Engineer: A histidine sits on a loop beside a set of strands bearing both greasy and charged side chains. That is our site on ORF-27 peptide from Alphabaculovirus, and the binder is a nanobody.

The target is: MISLNQIIKIVITKSNLHGIHNVKLIDEKNDKIDDFYQAVLIVPPGIGKVFYQGLHVTGRVLRIEGTNVDLIYQKE

The starting binder is: EVQLVESGGGLVQPGRSLTLSCAASGFTVSSTYMGWYRQAPGKQRELVAAILLREIMYADSVKGRFTISRDNAKNSIYLQMNSLRPEDTALYYCAAVKRFDNDFYWGQGTQVTVSS

Backbone model:
């Protein structure tokens, strides 16, 4: 179970040009992709990192609505 | 049916101000990722400012000069653009992201031209 403002590990599943990427959450207990949630990652402008499919980053949970999760990129 | 209608663009001198408006229909702006993007000729469309819930984001090049705001009663977002520079010249788009299908909805754009 995830909570608002939780910092969580994610993997990019589809990168997009406009700074909102499809991601999957990574279960901390087993480091495996958690297929229960559907999630997007919002990347603020000015981040000098390239976001591509397969990249592992961290995000902060902004909103949870059923199985749908919005995150904002959290610099490590 | 999702619609976004931008207005407020125009030709202005450097150092002047403009306010862009985006009226939304077919969804509620209060719970939706909304943003202003711009595209200058020969460049990629770039995020200028965005709002989702309590989070507001700005491109570094506009921080301190531009302000995004949301009026839930009018189902609209705005971009107050102060201290305009020639580099701000672009076609400005209102955008919304419909959750979970990751679809961007775009308006037709409003032109902002800043010339000395």
């Amino acid at each position: 179970m995830i909570s608002l403002n939780q910092i969580i590990k994610i993997v990019i599943t589809k990168s997009n040009l406009h700074g909102i990427h499809n991601v999957k959450l990574i279960d901390e207990k087993n480091d495996k992709i958690d297929d229960f949630y559907q999630a997007v990652l919002i990347v603020p402008p000015g981040i000098g990192k390239v976001f591509y499919q397969g990249l592992h980053v961290t995000g902060r949970v902004l909103r949870i609505e059923g199985t749908n999760v919005d995150l904002i990129y959290q610099k490590e | 049916e999702v619609q976004l209608v931008e207005s407020g663009g125009g030709l202005v001198q450097p150092g002047r101000s403009l306010t862009l408006s985006c009226a939304a229909s077919g969804f509620t702006v209060s719970s939706t990722y909304m943003g202003w993007y711009r595209q200058a000729p020969g460049k990629q469309r770039e995020l200028v400012a965005a709002i989702l819930l309590r989070e507001i984001m700005y491109a570094d090049s506009v921080k301190g000069r531009f302000t995004i705001s949301r009026d839930n009663a009018k189902n609209s977002i705005y971009l107050q653009m102060n201290s305009l520079r020639p580099e701000d010249t672009a076609l400005y788009y209102c955008a919304a992201v419909k959750r979970f299908d990751n679809d961007f909805y775009w308006g037709q754009g409003t032109q902002v031209t800043v010339s000395s």

Analyst: Every structure and binding outcome here is computed, and none is measured. Numbering runs sequentially along each chain, without an antibody scheme.

Engineer: Binder Asn102, in CDR3, hydrogen-bonds to target Asn22. Does Asn102→Phe make the binder stickier?

Analyst: No, it is predicted to be about equally sticky, so Asn102 stays. The ring rests on target Val40, perhaps making up for the lost hydrogen bond.

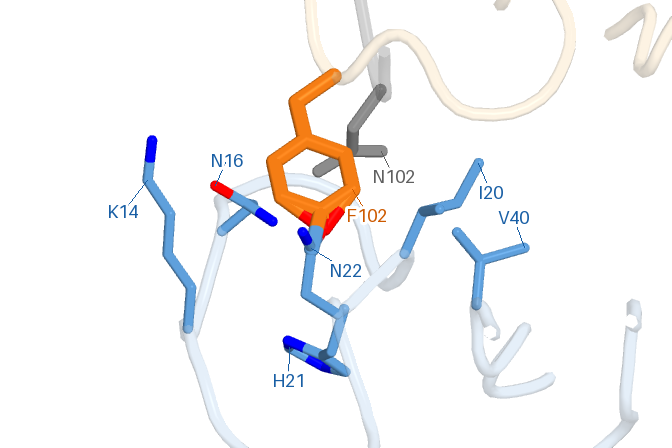
Asn102→Phe, with the old side chain gray, the new one orange, and target residues including Asn22 and Val40 blue. Here and below, any dashes link polar atoms that lie close in one sampled model; only those that persist from model to model count as bonds in the text.

Engineer: Binder Ser31 has a backbone hydrogen bond to target Arg63, and binder Phe100 touches target Asn68. Is Ser31→Thr with Phe100→Arg tighter, looser or the same?

Analyst: About the same in the predictions, and neither is kept. Thr31 preserves the backbone bond, while Arg100 finds no steady partner, suggesting the ring's contact matters little.

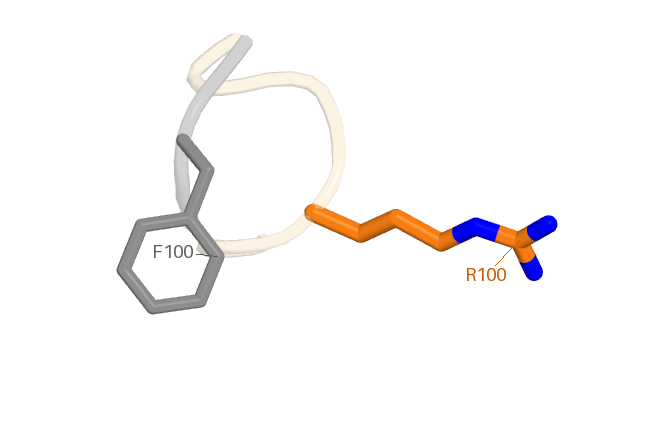
Phe100→Arg, with the old binder overlaid on the new pose and no target residue close enough to draw.

Engineer: Binder Leu52, in CDR2, only grazes target Ile42, Leu62, Arg63 and Asp70. Is Leu52→Phe predicted to bind more strongly?

Analyst: Yes, it is, and it becomes the best design so far. Phe52 settles against those same residues, probably filling space that leucine leaves open, although binder Tyr37 stops packing against target His18.

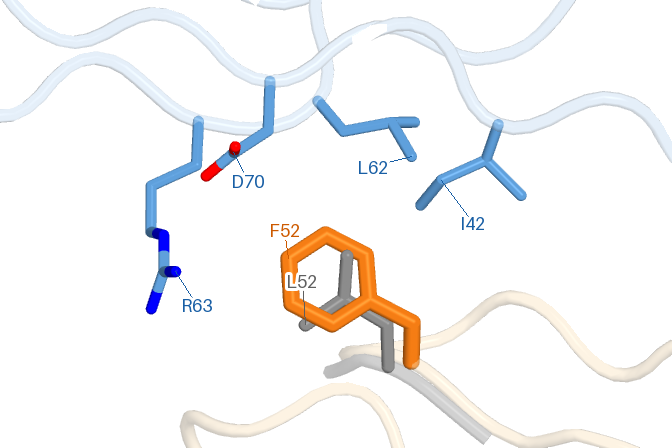
Leu52→Phe among target Ile42, Leu62, Arg63 and Asp70.

Engineer: With that ring seated on the target's strands, does Phe52→Gln make the binder stickier?

Analyst: No, it is predicted to be far less sticky, so Phe52 stays. No reliable bound arrangement emerges, so there are no contacts to interpret.

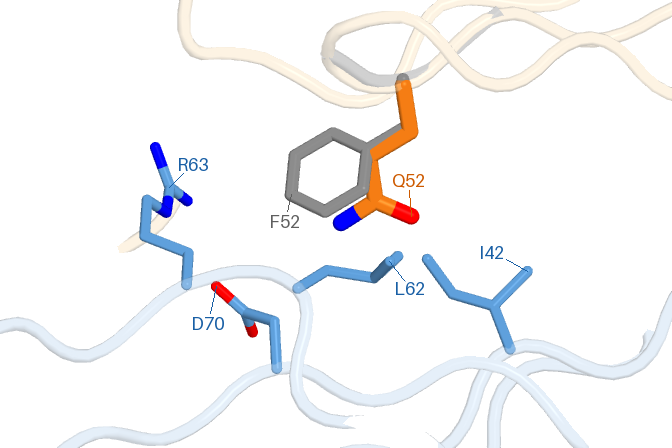
Phe52→Gln overlaid on the earlier pose, beside target Ile42, Leu62, Arg63 and Asp70.

Engineer: In CDR3, Val97 touches target Ile20, and Phe100 now has no steady contact. What is the verdict on Val97→Leu with Phe100→Pro?

Analyst: Much tighter, as modelled, and both carry forward. Leu97 still meets target Ile20, and Pro100 brushes target Gln38 and Asn68. Binder Asn102 gains contacts with target Asn22, Val40 and the Ile20 backbone, while binder Leu53 leaves target Arg63. The loop may be better shaped, but this trial cannot divide the credit.

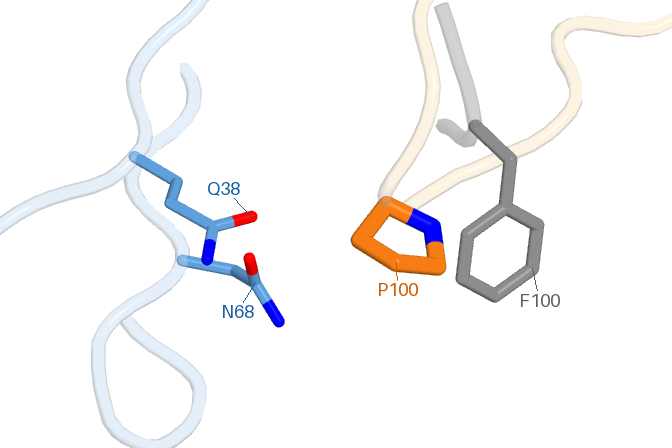
Phe100→Pro near target Gln38 and Asn68.

Engineer: Binder Arg99 forms a salt bridge with target Asp70, lies against Val40 and hydrogen-bonds to the Gln38 backbone. Is Arg99→Gln expected to bind more strongly?

Analyst: No, it is expected to bind far more weakly and is dropped. Gln99 offers only a hydrogen bond to target Asp70. Arginine's charge and reach both seem useful.

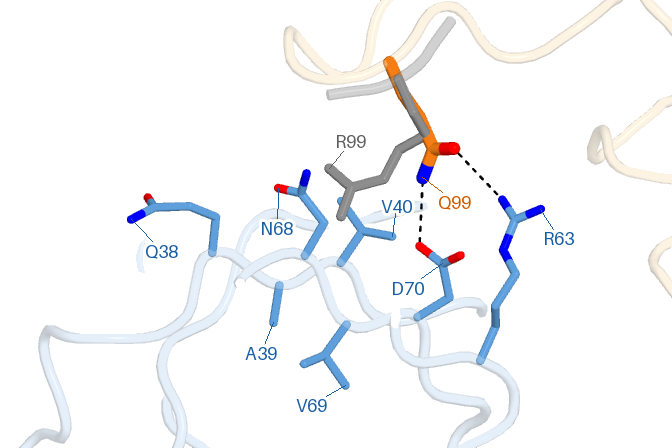
Arg99→Gln near target Gln38, Val40 and Asp70.

Engineer: Binder Tyr33, in CDR1, covers target Ile20 and Ile42. Binder Phe104, in CDR3, meets target His18 and Ile20. Does Tyr33→Ile with Phe104→Met make it stickier?

Analyst: No, far less sticky by prediction, and neither is kept. The pose is too uncertain to read, and either ring's loss could be responsible.

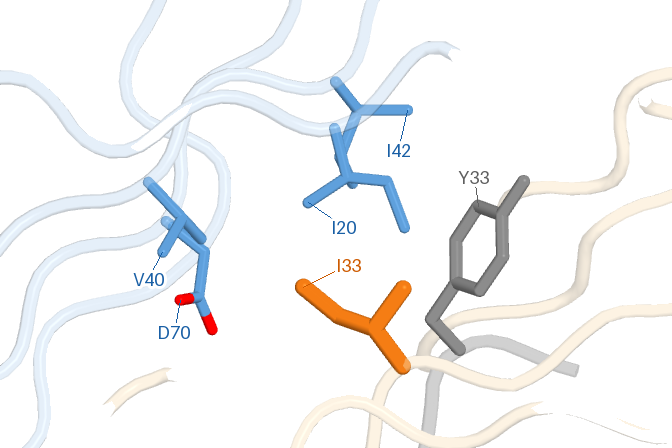
Tyr33→Ile near target Ile20, Val40, Ile42 and Asp70.

Engineer: Binder Pro100 just skims target Gln38 and Asn68. Is Pro100→Gly tighter, looser or the same?

Analyst: Much looser, as computed, so proline stays. Gly100 has no steady contact, and neighbouring Arg99 loses its hold on target Gln38 and Val40. Proline restricts the backbone and glycine frees it, so proline may help by positioning that arginine.

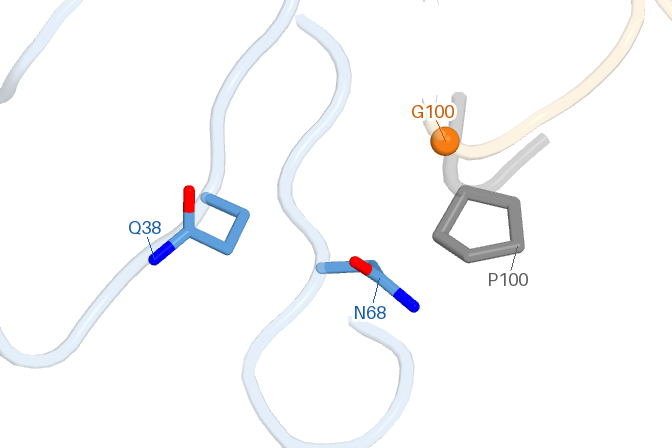
Pro100→Gly near target Gln38 and Asn68.

Engineer: Binder Phe104 lies against target His18 and Ile20. Is Phe104→Tyr predicted to bind more strongly?

Analyst: No, predicted binding is far weaker, and Phe104 remains. Tyrosine keeps target Ile20 but loses His18, and binder Asn102 gives up its recently gained contacts. The added hydroxyl may nudge the loop out of place.

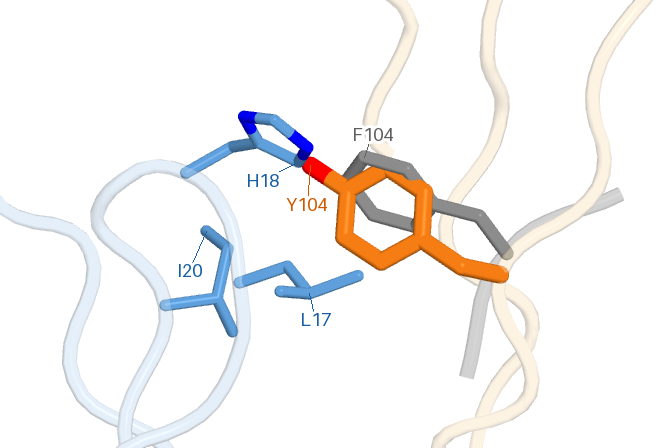
Phe104→Tyr beside target Leu17, His18 and Ile20.

Engineer: Binder Tyr33 rests on target Ile20 and Ile42. Does Tyr33→Leu make the binder stickier?

Analyst: No, it is modelled as far less sticky and is set aside. Leu33 touches both isoleucines, and binder Ala59 gains target Pro45, so the contacts do not explain the drop.

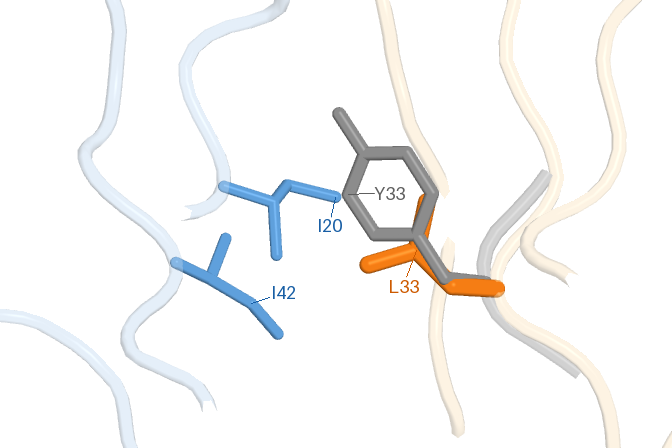
Tyr33→Leu beside target Ile20 and Ile42.

Engineer: Binder Ser31 has its backbone bond to target Arg63, and binder Phe52 sits on target Ile42, Leu62, Arg63 and Asp70. What is the verdict on Ser31→Tyr with Phe52→Lys?

Analyst: Much looser in the predictions, and neither carries forward. There is no dependable pose. Burying lysine's charge could be costly, but the mutations are not separated.

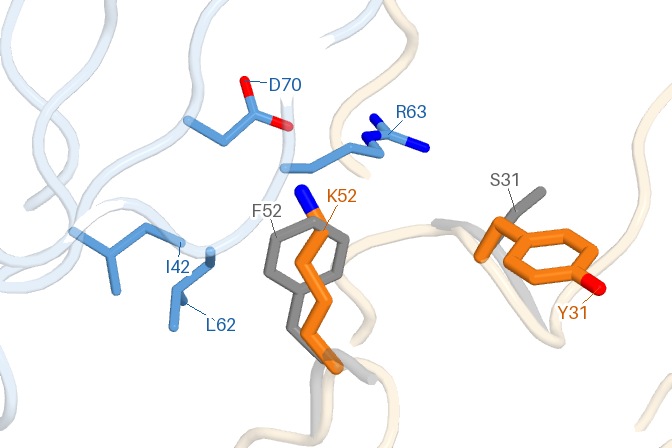
Phe52→Lys and Ser31→Tyr overlaid on the earlier pose, with target Ile42, Leu62, Arg63 and Asp70.

Engineer: Binder Lys98, in CDR3, makes no lasting target contact. Is Lys98→Gly expected to bind more strongly?

Analyst: Yes, stronger binding is predicted, making this the best design so far. Gly98 has no steady contact either. Binder Leu53 and Ala59 pick up target Arg63 and Pro45 respectively, while binder Asn102 loses its hydrogen bonds and its packing against target Asn22. The effect looks indirect, perhaps a reseating of the binder.

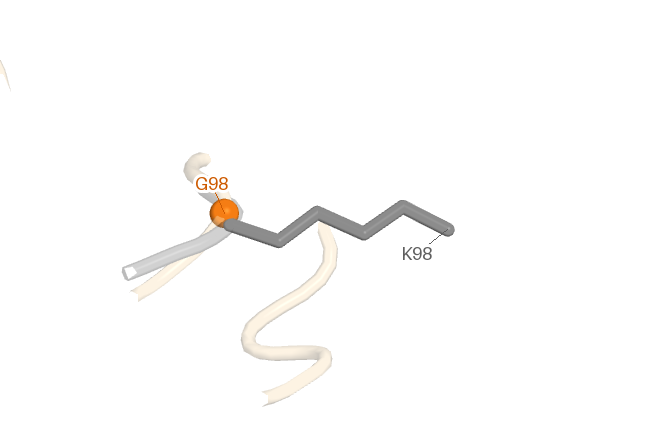
Lys98→Gly, with no target residue close enough to draw.

Engineer: Binder Phe52 still spans target Ile42, Leu62, Arg63 and Asp70. Does Phe52→Asn make this design stickier?

Analyst: No, it is computed to be far less sticky and is dropped. Asn52 hydrogen-bonds to target Asp70, which apparently cannot replace the ring's packing. Binder Arg99 also ends up near the like charge of target Arg63.

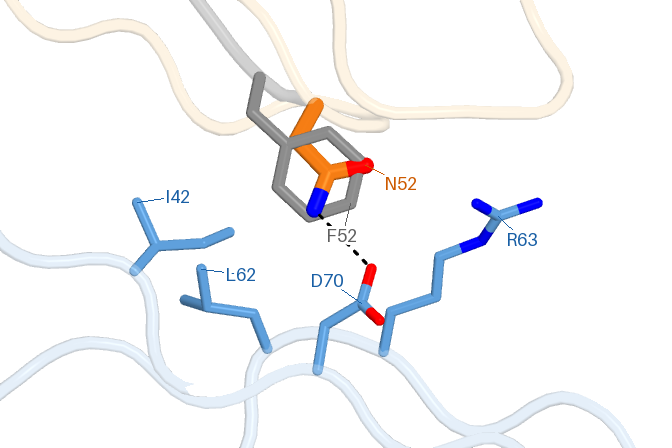
Phe52→Asn among target Ile42, Leu62, Arg63 and Asp70.

Engineer: Phe52→Ile puts a branched hydrophobic side chain on that same patch. Tighter, looser or the same?

Analyst: Much looser by prediction, so Phe52 stays. Ile52 reaches target Ile42 and Asp70 but misses Leu62 and Arg63. Greasiness seems insufficient without the ring's breadth.

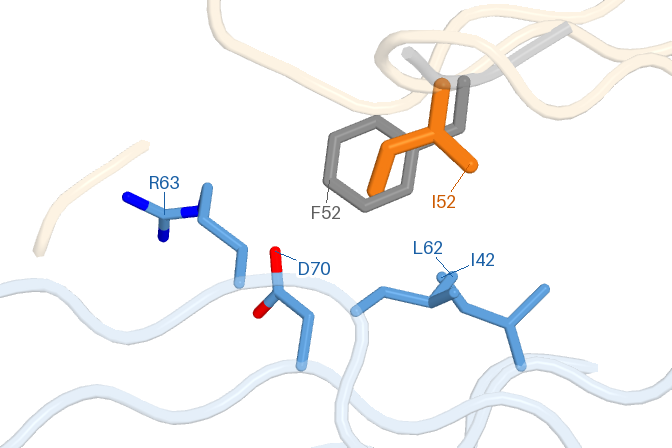
Phe52→Ile among target Ile42, Leu62, Arg63 and Asp70.

Engineer: Binder Phe104 now leans only on target His18. Is Phe104→Asn predicted to bind more strongly?

Analyst: No, the prediction is far weaker binding, and it is not kept. Asn104 hydrogen-bonds to that histidine, probably a poor trade for contact between rings.

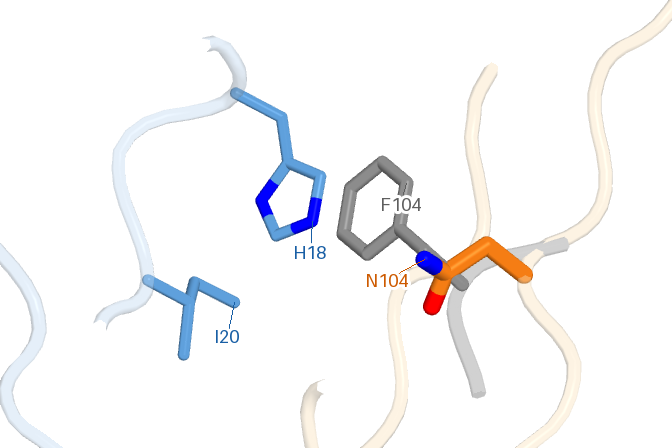
Phe104→Asn beside target His18 and Ile20.

Engineer: Back at binder Phe52, on the patch around target Ile42 and Leu62, does Phe52→Thr make the binder stickier?

Analyst: No, far less sticky as modelled, so it is discarded. No trustworthy pose emerges, though threonine is plausibly too small to span the patch.

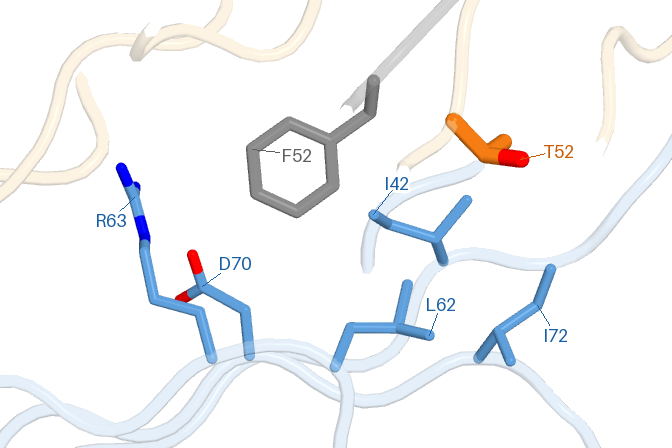
Phe52→Thr overlaid on the earlier pose, near target Ile42, Leu62, Arg63, Asp70 and Ile72.

Engineer: Binder Ser31 and Phe104 contact target Arg63 and His18 respectively. What is the verdict on Ser31→Gln with Phe104→Tyr?

Analyst: Much looser, as computed, and neither stays. Gln31 keeps the backbone bond and Tyr104 touches target His18 and Ile20, but binder Tyr37 loses its hydrogen bond to that histidine's backbone. Tyr104 is suspect given its earlier result alone, though Gln31 may contribute.

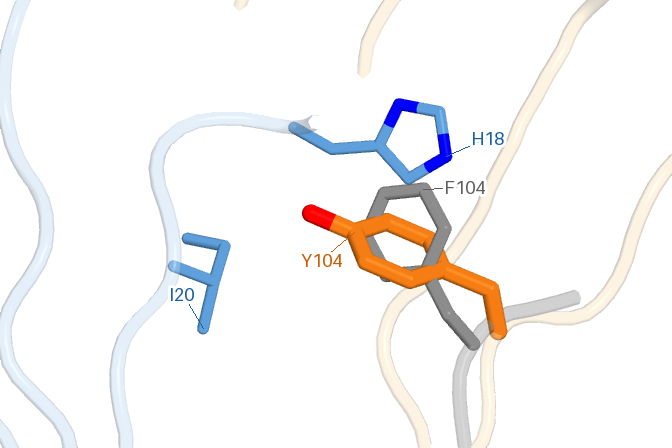
Phe104→Tyr beside target His18 and Ile20.

Engineer: Binder Glu55, in CDR2, forms a salt bridge with target Arg60 and touches Leu62 and Ile72. Binder Asn102 grazes target Asn22 and Val40. Is Glu55→Arg with Asn102→Leu expected to bind more strongly?

Analyst: No, it is expected to bind far more weakly, and both are dropped. Leu102 gains a backbone hydrogen bond with target His18 and touches Ile20, His21, Asn22 and Val40. Binder Arg55 keeps its packing but faces target Arg60. Repulsion may outweigh the added contacts, though neither mutation is tested alone.

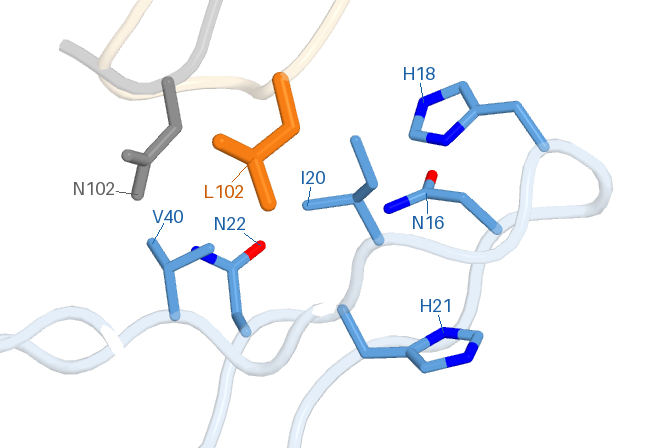
Asn102→Leu near target His18, Ile20, His21, Asn22 and Val40.

Engineer: Which design is best overall?

Analyst: The one carrying Leu52→Phe, Val97→Leu, Lys98→Gly and Phe100→Pro. It is predicted to bind far better than the start, with a confidently modelled interface.

Its sequence is: EVQLVESGGGLVQPGRSLTLSCAASGFTVSSTYMGWYRQAPGKQRELVAAIFLREIMYADSVKGRFTISRDNAKNSIYLQMNSLRPEDTALYYCAALGRPDNDFYWGQGTQVTVSS

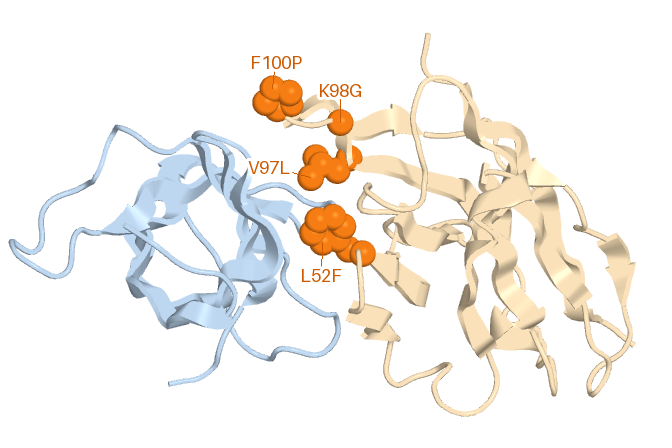
The whole final complex, with the target pale blue, the binder pale orange, and side chains that differ from the start as orange spheres.

Engineer: What does this target want from a binder?

Analyst: The predictions favor aromatic rings at binder positions 52, 33 and 104. Phe52 spans target Ile42, Leu62, Arg63 and Asp70, Tyr33 covers target Ile20 and Ile42, and Phe104 meets target His18. They also favor a long, positive Arg99 against target Asp70 and, less certainly, a negative Glu55 opposite target Arg60.

In the binder's CDR3, they favor proline at 100 and glycine at 98, which suggests that loop shape matters even where contact is scant. Leu97 accompanies them, with its own contribution unresolved.

They argue against smaller or polar replacements for the rings, an extra hydroxyl at 104, glycine at 100 and loss of the arginine at 99. Like charges across the interface are probably worth avoiding too, even when a design gains contacts elsewhere.